Scientist: The target is a response regulator receiver protein from Halobacteria.

Target sequence: MTAEIVIAEDDETTREVVEFNLTDNGWDVVAFTDGDACWEHLGSRTSDPPDLVVLDVMMPELDGISVLERIRDHDALVDLPVVMLTSRNREEDIVQALDAGADDFVAKPFSEAELVGRIEVVLDAV

Starting nanobody: QVQLVESGGGLVQAGGSLRLSCAASGFKRPFGPYGWYRQAPGKQRELVAAILGVFLTKYADFVKGRFTISRGNAKNTVYLQMNSLSVEDTAVYYCATGNRRLQDEGSPAYWGQGTQVTVSS

In silico complex, binder last:
């Protein structure tokens, strides 16, 4: 079975790099450009959720921590693994994300090995 | 159904050490939040240490570097290493967790039965 990962990232370059790295590692990826689109998608598939979600903290409309909070507040999605993408210079966001229920984080900029490795650890912990 | 079982409490002389263990079952989140709390006679229950996500740890000011919270190799196992114990550390120690985060509406949703720690002078 191939794991499915949903990603939400508003920066086109970062989103394309993340999608490529995860697909190249053999995972199925669905990508969104903002938190509202991501949340709407998750809500439409609560009976068949993805295996993991990657959320950028800073996104327009609905930011990543807000999406995370909604995931943790939803009975059908509360256990969904979440990895946050953070800016290296926003340590407060790392603390806020983990306090809100994120499983791990990846600081930008990141290598392919770092991104894939962090996701693998979270998926294997499931 | 989430269940928490503490162990490792007991009687220890001041200056000594104890390691508390918490085994959780029924919890599916990969790196769920856990806290150690304590309650001494006549006092309110208070947070001692918390571990959130993969690596974030928090400690009450009174810990002063003497205690360390960590995750075990087994899934959903958490430890509290307590060193340099004093009589003021005498309390019932509880492991706790929550559905979303450690504290929802001011407190964790799930608690163990507690394990007694008694520090003699």
């Amino acid at each position: 079975m191939t794991a499915e990962i949903v990603i939400a990232e508003d920066d086109e370059t970062t989103r394309e790099v993340v999608e490529f790295n995860l697909t190249d590692n053999g995972w199925d990826v669905v990508a969104f450009t903002d938190g509202d689109a991501c949340w709407e998608h998750l809500g439409s598939r609560t009976s068949d959720p993805p295996d993991l979600v990657v959320l950028d903290v800073m996104m327009p409309e609905l930011d990543g921590i807000s999406v995370l909070e909604r995931i943790r507040d939803h009975d059908a999605l509360v256990d969904l693994p979440v990895v946050m993408l953070t800016s290296r210079n926003r340590e407060e966001d790392i603390v806020q994300a983990l306090d809100a229920g994120a499983d791990d984080f990846v600081a930008k900029p990141f290598s392919e090995a770092e991104l894939v490795g962090r996701i693998e650890v979270v998926l294997d912990a499931v | 159904q989430v269940q928490l079982v503490e162990s490792g409490g007991g009687l220890v002389q001041a200056g000594g050490s104890l390691r508390l263990s918490c085994a959780a079952s029924g919890f599916k989140r990969p790196f769920g939040p856990y806290g150690w709390y304590r309650q001494a006679p006549g006092k309110q229950r208070e947070l001692v240490a918390a571990i959130l996500g993969v690596f974030l740890t928090k400690y009450a000011d009174f810990v002063k570097g003497r205690f360390t919270i960590s995750r075990g190799n087994a899934k959903n196992t958490v430890y509290l290493q307590m060193n340099s114990l004093s009589v003021e550390d005498t309390a019932v120690y509880y492991c706790a967790t929550g559905n979303r985060r450690l504290q929802d509406e001011g407190s964790p949703a799930y608690w163990g039965q507690g394990t007694q720690v008694t520090v003699s002078s």

Colleague: All structures and binding outcomes here are computed predictions, with no experiments behind them.

Scientist: Numbering sequentially along the nanobody, do R to Q at position 29 and F to S at position 31 compromise recognition?

Colleague: Yes, predicted recognition is severely compromised. Originally, binder R29 lies against target R72, D79 and G101, while binder F31 covers target V121, V122 and A125. Serine may be too small and polar for that hydrophobic patch, but the variant cannot be placed reliably, and either mutation could be responsible.

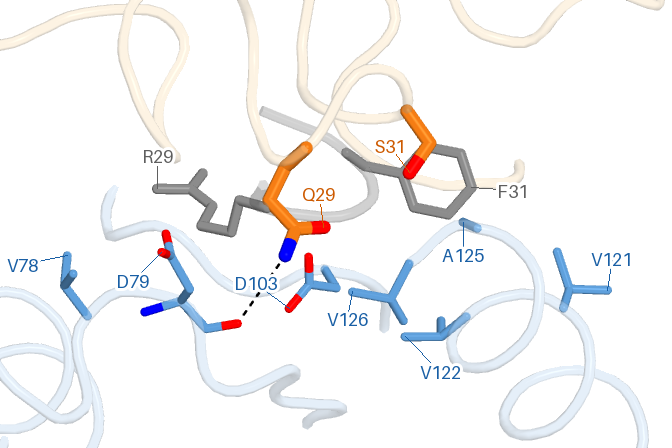
Binder R to Q at position 29 and F to S at position 31, with old side chains gray, new ones orange, and target residues including D79 and V121 blue. Here and below, any dashes link polar atoms that lie close in one sampled model; the text follows the consensus of the predictions, so the two can differ.

Scientist: Assess whether R to K at position 29 with R to N at position 100 damages binding.

Colleague: It does; predicted binding suffers greatly, and no dependable bound arrangement emerges. Asparagine cannot reproduce binder R100's salt bridge to target D73, and lysine keeps the charge at position 29 without arginine's broad hydrogen-bonding group. The starting design stays.

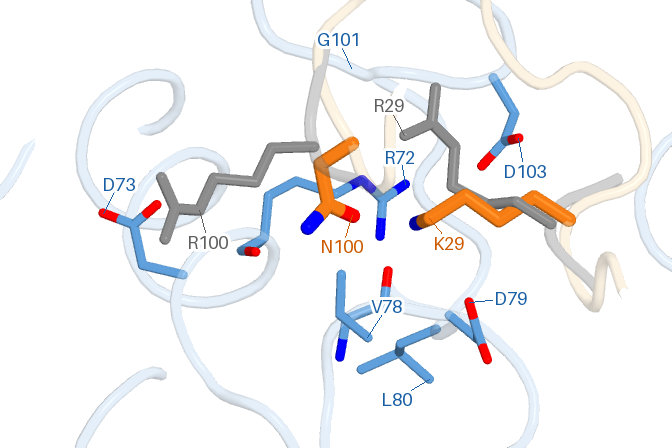
R to K at position 29 and R to N at position 100, overlaid on the earlier pose near target R72, D73 and D103.

Scientist: True or false: Q to L at position 103 changes binding very little.

Colleague: False; predicted binding improves greatly. The glutamine has no steady contact, whereas leucine rests against target D99 and hydrogen-bonds to it through its backbone. Binder R101 and L102 also gain backbone bonds to D99, suggesting that leucine helps this CDR3 loop settle onto the target. This becomes the best design so far.

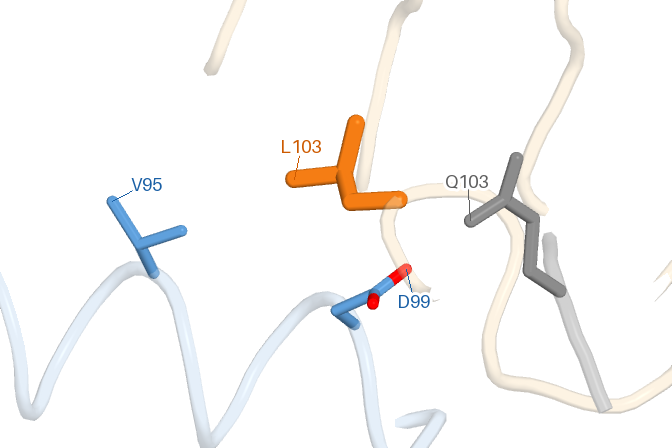
Q to L at position 103 near target V95 and D99, with the old binder overlaid on the new pose.

Scientist: Do K to H at position 28 and N to H at position 99 compromise recognition?

Colleague: No, predicted recognition improves, and both carry forward. Binder H28 touches target D79 as lysine does. Binder H99 keeps asparagine's contact with target V78 and adds R72, while binder P30 regains a contact with target V126. The flat histidine ring may suit R72, though neither mutation is tested alone.

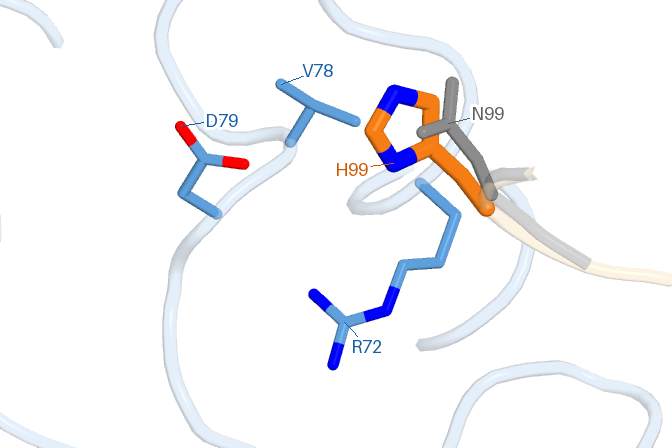
N to H at position 99 beside target R72, V78 and D79.

Scientist: Assess whether L to F at position 56 with L to I at position 102 damages binding.

Colleague: It doesn't; modelled binding improves. Binder L56 touches target V95 and L98, and phenylalanine extends this to E91 and I94, plausibly covering more of the helix's nonpolar surface. Binder I102 retains the backbone bond to target D99, although binder L103 loses its own. The credit belongs to the pair, and both join the best design so far.

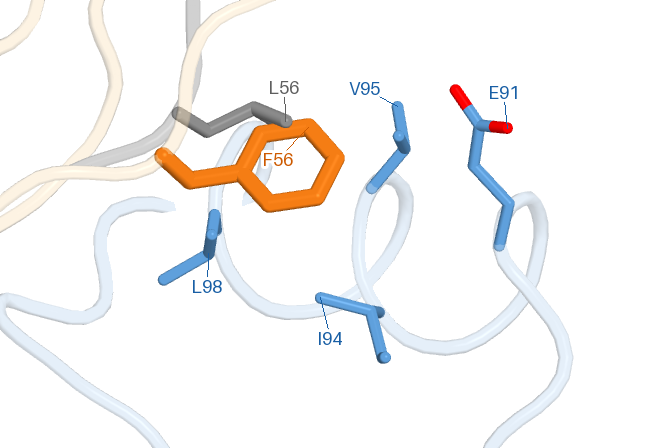
L to F at position 56 beside target E91, I94, V95 and L98.

Scientist: True or false: against that design, R to Y at position 29 with L to Y at position 103 changes little.

Colleague: False; predicted binding deteriorates sharply. In the best design so far, binder R29 forms a salt bridge with target D103 and a hydrogen bond to the backbone of target G101. Tyrosine loses both. Binder residue 103 also shifts from target D99 to V95, so there are two possible causes.

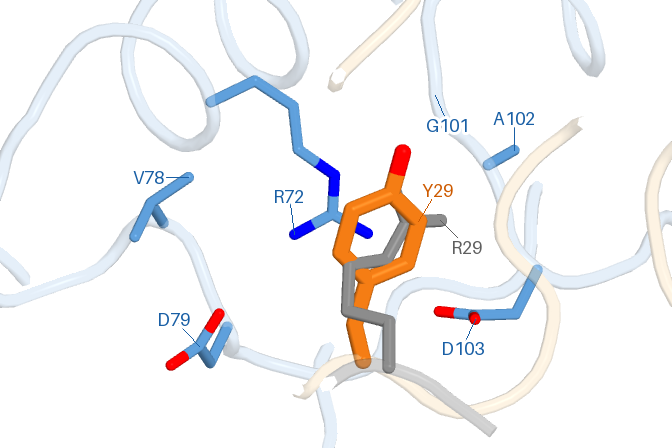
R to Y at position 29 near target R72, G101 and D103.

Scientist: Do L to V at position 52 and R to W at position 101 compromise recognition?

Colleague: Yes, severely in the prediction. Binder V52 still touches target L98. Tryptophan keeps the backbone bond to target D99 but trades a salt bridge with target E69 for contact with D99 and A100. Its bulk or the shorter side chain at 52 might be the problem.

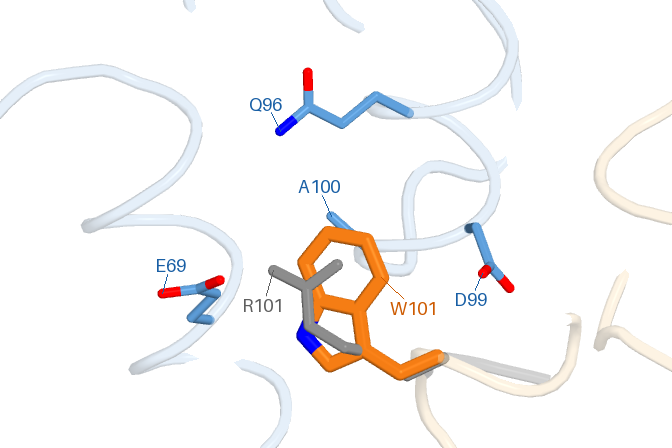
R to W at position 101 near target E69, D99 and A100.

Scientist: Assess whether R to D at position 29 with V to L at position 54 damages binding.

Colleague: It does; expected binding suffers heavily, with no trustworthy placement. Aspartate would put negative charge near target D79 and D103, where arginine supplies a positive partner. Binder V54 pairs its backbone with target D103 and touches D104 and V121, a fit that leucine might also disturb.

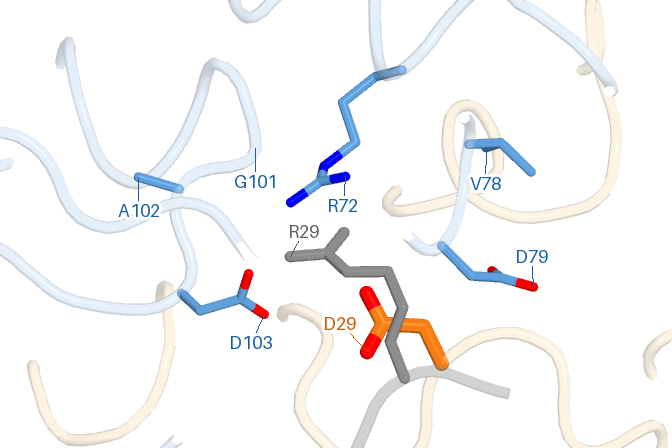
R to D at position 29, overlaid on the earlier pose near target D79 and D103.

Scientist: True or false: F to I at position 56 with R to G at position 100 makes little difference.

Colleague: False; predicted binding is far poorer. Isoleucine keeps target L98 and gains F105 but gives up E91, I94 and V95. Glycine removes binder R100's salt bridges to target E69 and D73 and only grazes the surface. Both lost coverage and lost charge pairing could contribute.

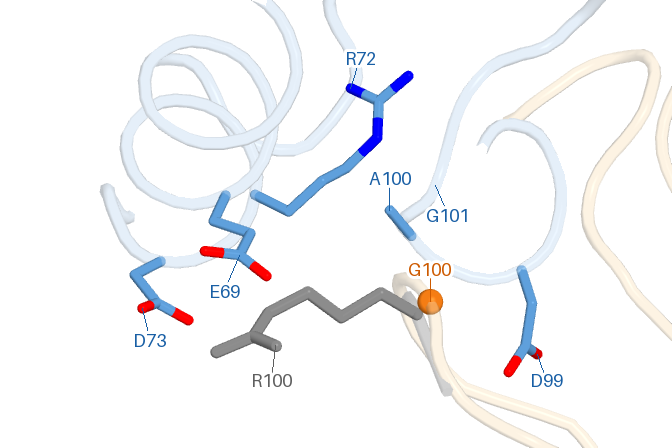
R to G at position 100 near target E69, R72 and D73.

Scientist: Do V to L at position 54 and H to R at position 99 compromise recognition?

Colleague: Yes, modelled recognition falls steeply. Yet binder L54 retains valine's contacts, and binder R99 keeps target R72 and V78 while adding a salt bridge to D75 and a hydrogen bond to D73's backbone. The contacts don't explain this result.

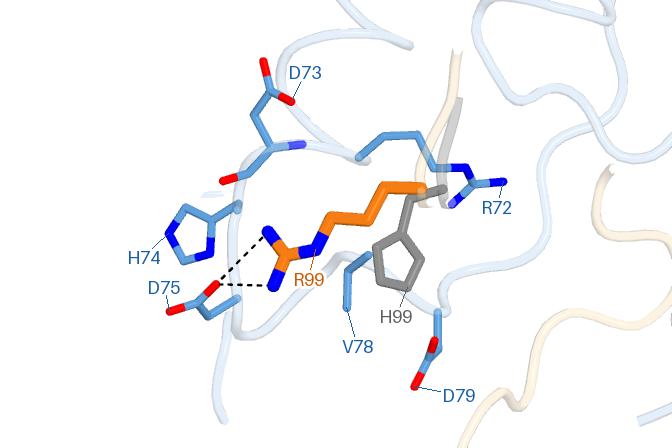
H to R at position 99 near target R72, D73, D75 and V78.

Scientist: Assess whether R to Y at position 29 alone damages binding.

Colleague: It does; predicted binding suffers greatly. Tyrosine lies against target R72, D79, G101 and D103, but the hydrogen bond to G101 and salt bridge to D103 disappear. New contacts between binder F31 and target D103 don't compensate. Arginine's polar interactions therefore seem valuable despite the nearby positive charge of target R72.

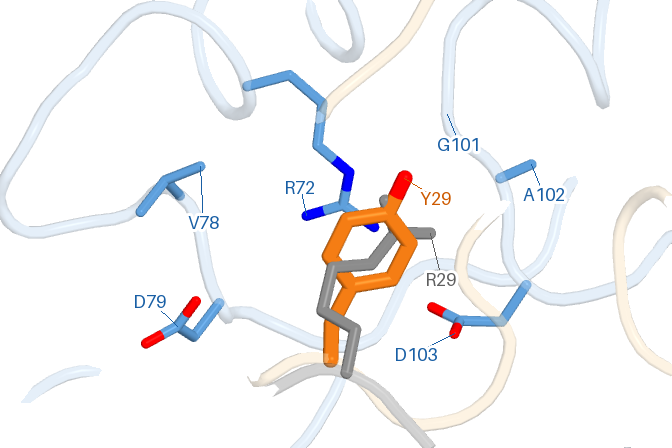
R to Y at position 29 beside target D79, G101 and D103.

Scientist: True or false: R to Q at position 101 changes binding very little.

Colleague: True, as predicted here. Glutamine loses the salt bridge to target E69 but preserves the backbone bond to target D99, and binder F31 loses contact with target V122. That bridge appears dispensable, perhaps because binder R100 also pairs with E69. The best design so far keeps R101.

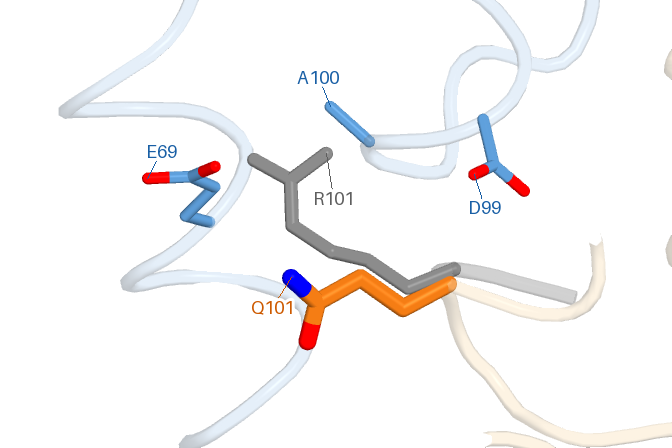
R to Q at position 101 near target E69, D99 and A100.

Scientist: Do L to I at position 52 and R to F at position 101 compromise recognition?

Colleague: Yes, predicted recognition is much weaker. Binder I52 still meets target L98, and binder F101 keeps the backbone bond to target D99. The bridge to target E69 goes, but glutamine tolerates that loss, so the contacts leave the drop unexplained.

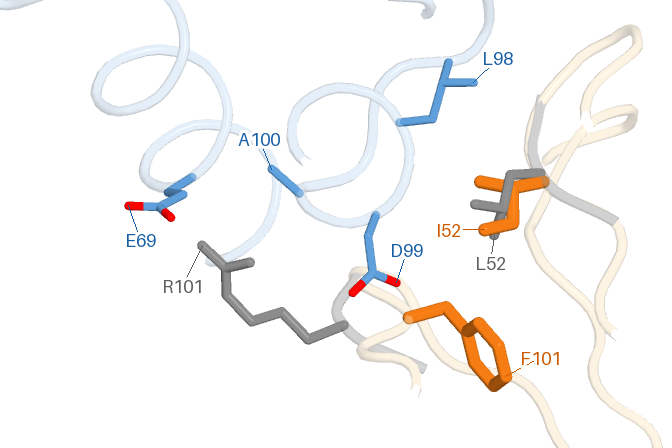
R to F at position 101 and L to I at position 52 near target E69, L98 and D99.

Scientist: Assess whether R to G at both positions 100 and 101 damages binding.

Colleague: It does; computed binding suffers, though less drastically. Their salt bridges to target E69 and D73 vanish, while binder G101 preserves the backbone bond to target D99. Since position 101 can do without its charge, losing R100 is the likelier cause, though added loop flexibility may matter.

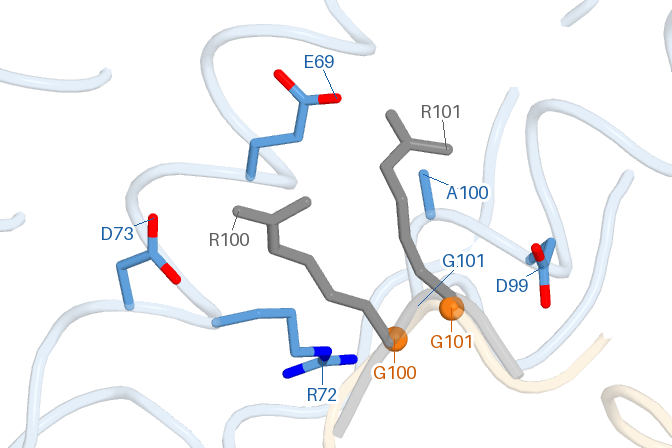
R to G at positions 100 and 101 near target E69, D73 and D99.

Scientist: True or false: R to Y at position 100 with R to V at position 101 has little effect.

Colleague: False; predicted binding deteriorates greatly. Tyrosine hydrogen-bonds to target E69, and both new residues make backbone bonds to target D99. These neutral interactions apparently cannot replace what the arginines offer this acidic surface, though the two mutations' effects can't be separated.

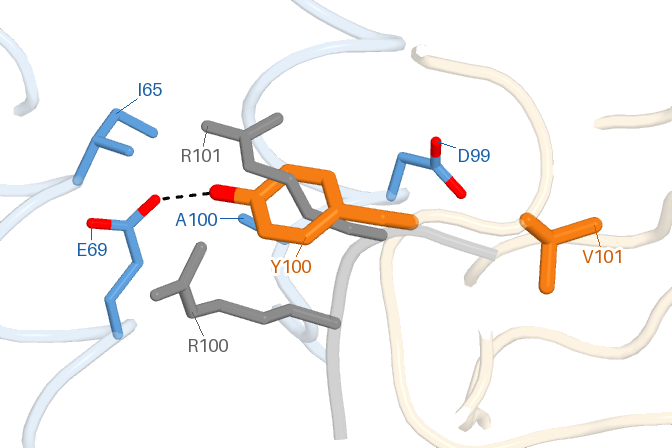
R to Y at position 100 and R to V at position 101 near target E69 and D99, with the old binder overlaid on the new pose.

Scientist: Do R to N at position 29 and F to L at position 56 compromise recognition?

Colleague: Yes, the predicted loss is large. Asparagine hydrogen-bonds to the backbone of target V78 but loses arginine's links to G101 and D103. Leucine retreats to target V95 and L98, leaving E91 and I94. Both changes may contribute.

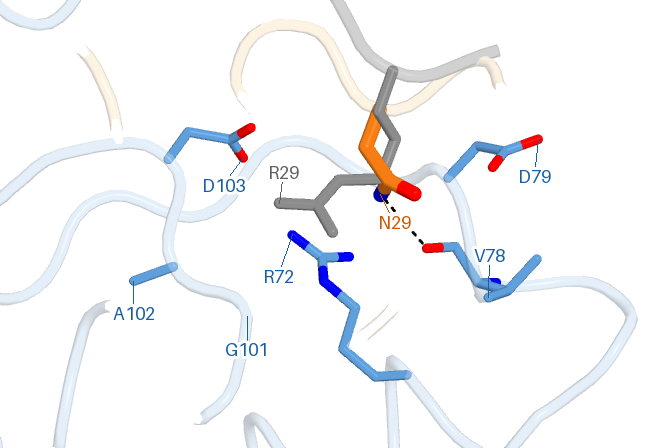
R to N at position 29 near target V78, G101 and D103.

Scientist: Which design is best overall?

Colleague: The one combining K to H at position 28, L to F at position 56, N to H at position 99, L to I at position 102 and Q to L at position 103. It is predicted to bind far better than the start, with a confidently modelled interface.

Its sequence: QVQLVESGGGLVQAGGSLRLSCAASGFHRPFGPYGWYRQAPGKQRELVAAILGVFFTKYADFVKGRFTISRGNAKNTVYLQMNSLSVEDTAVYYCATGHRRILDEGSPAYWGQGTQVTVSS

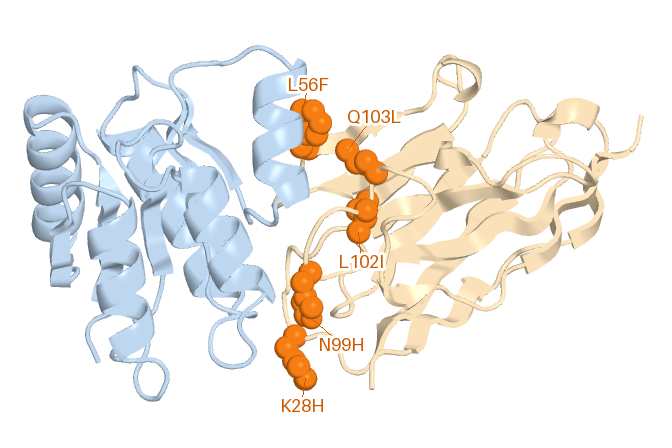
The whole final complex, with the target pale blue, the binder pale orange and side chains that differ from the start as orange spheres.

Scientist: What does this target want from a binder?

Colleague: The predictions favor arginine at binder position 29, reaching target G101 and D103, and at 100, pairing with target E69 and D73. They favor leucine at binder position 103, the only gain traced to a single mutation, with the neighboring backbone bonded to target D99.

Nonpolar contacts complete the favored interface: binder F31 on target V121, V122 and A125, binder L52 on target L98, and binder V54 on target V121. Phenylalanine at 56 and histidine at 99 broaden the contact, though each improves the prediction alongside another mutation. Position 101 accepts arginine or glutamine.

The predictions argue against replacing binder R29 or R100. Aromatics at 101, beta-branched residues at 52, leucine at 54 and smaller side chains at 56 also merit caution, although that evidence, like the evidence for R100, comes from paired mutations.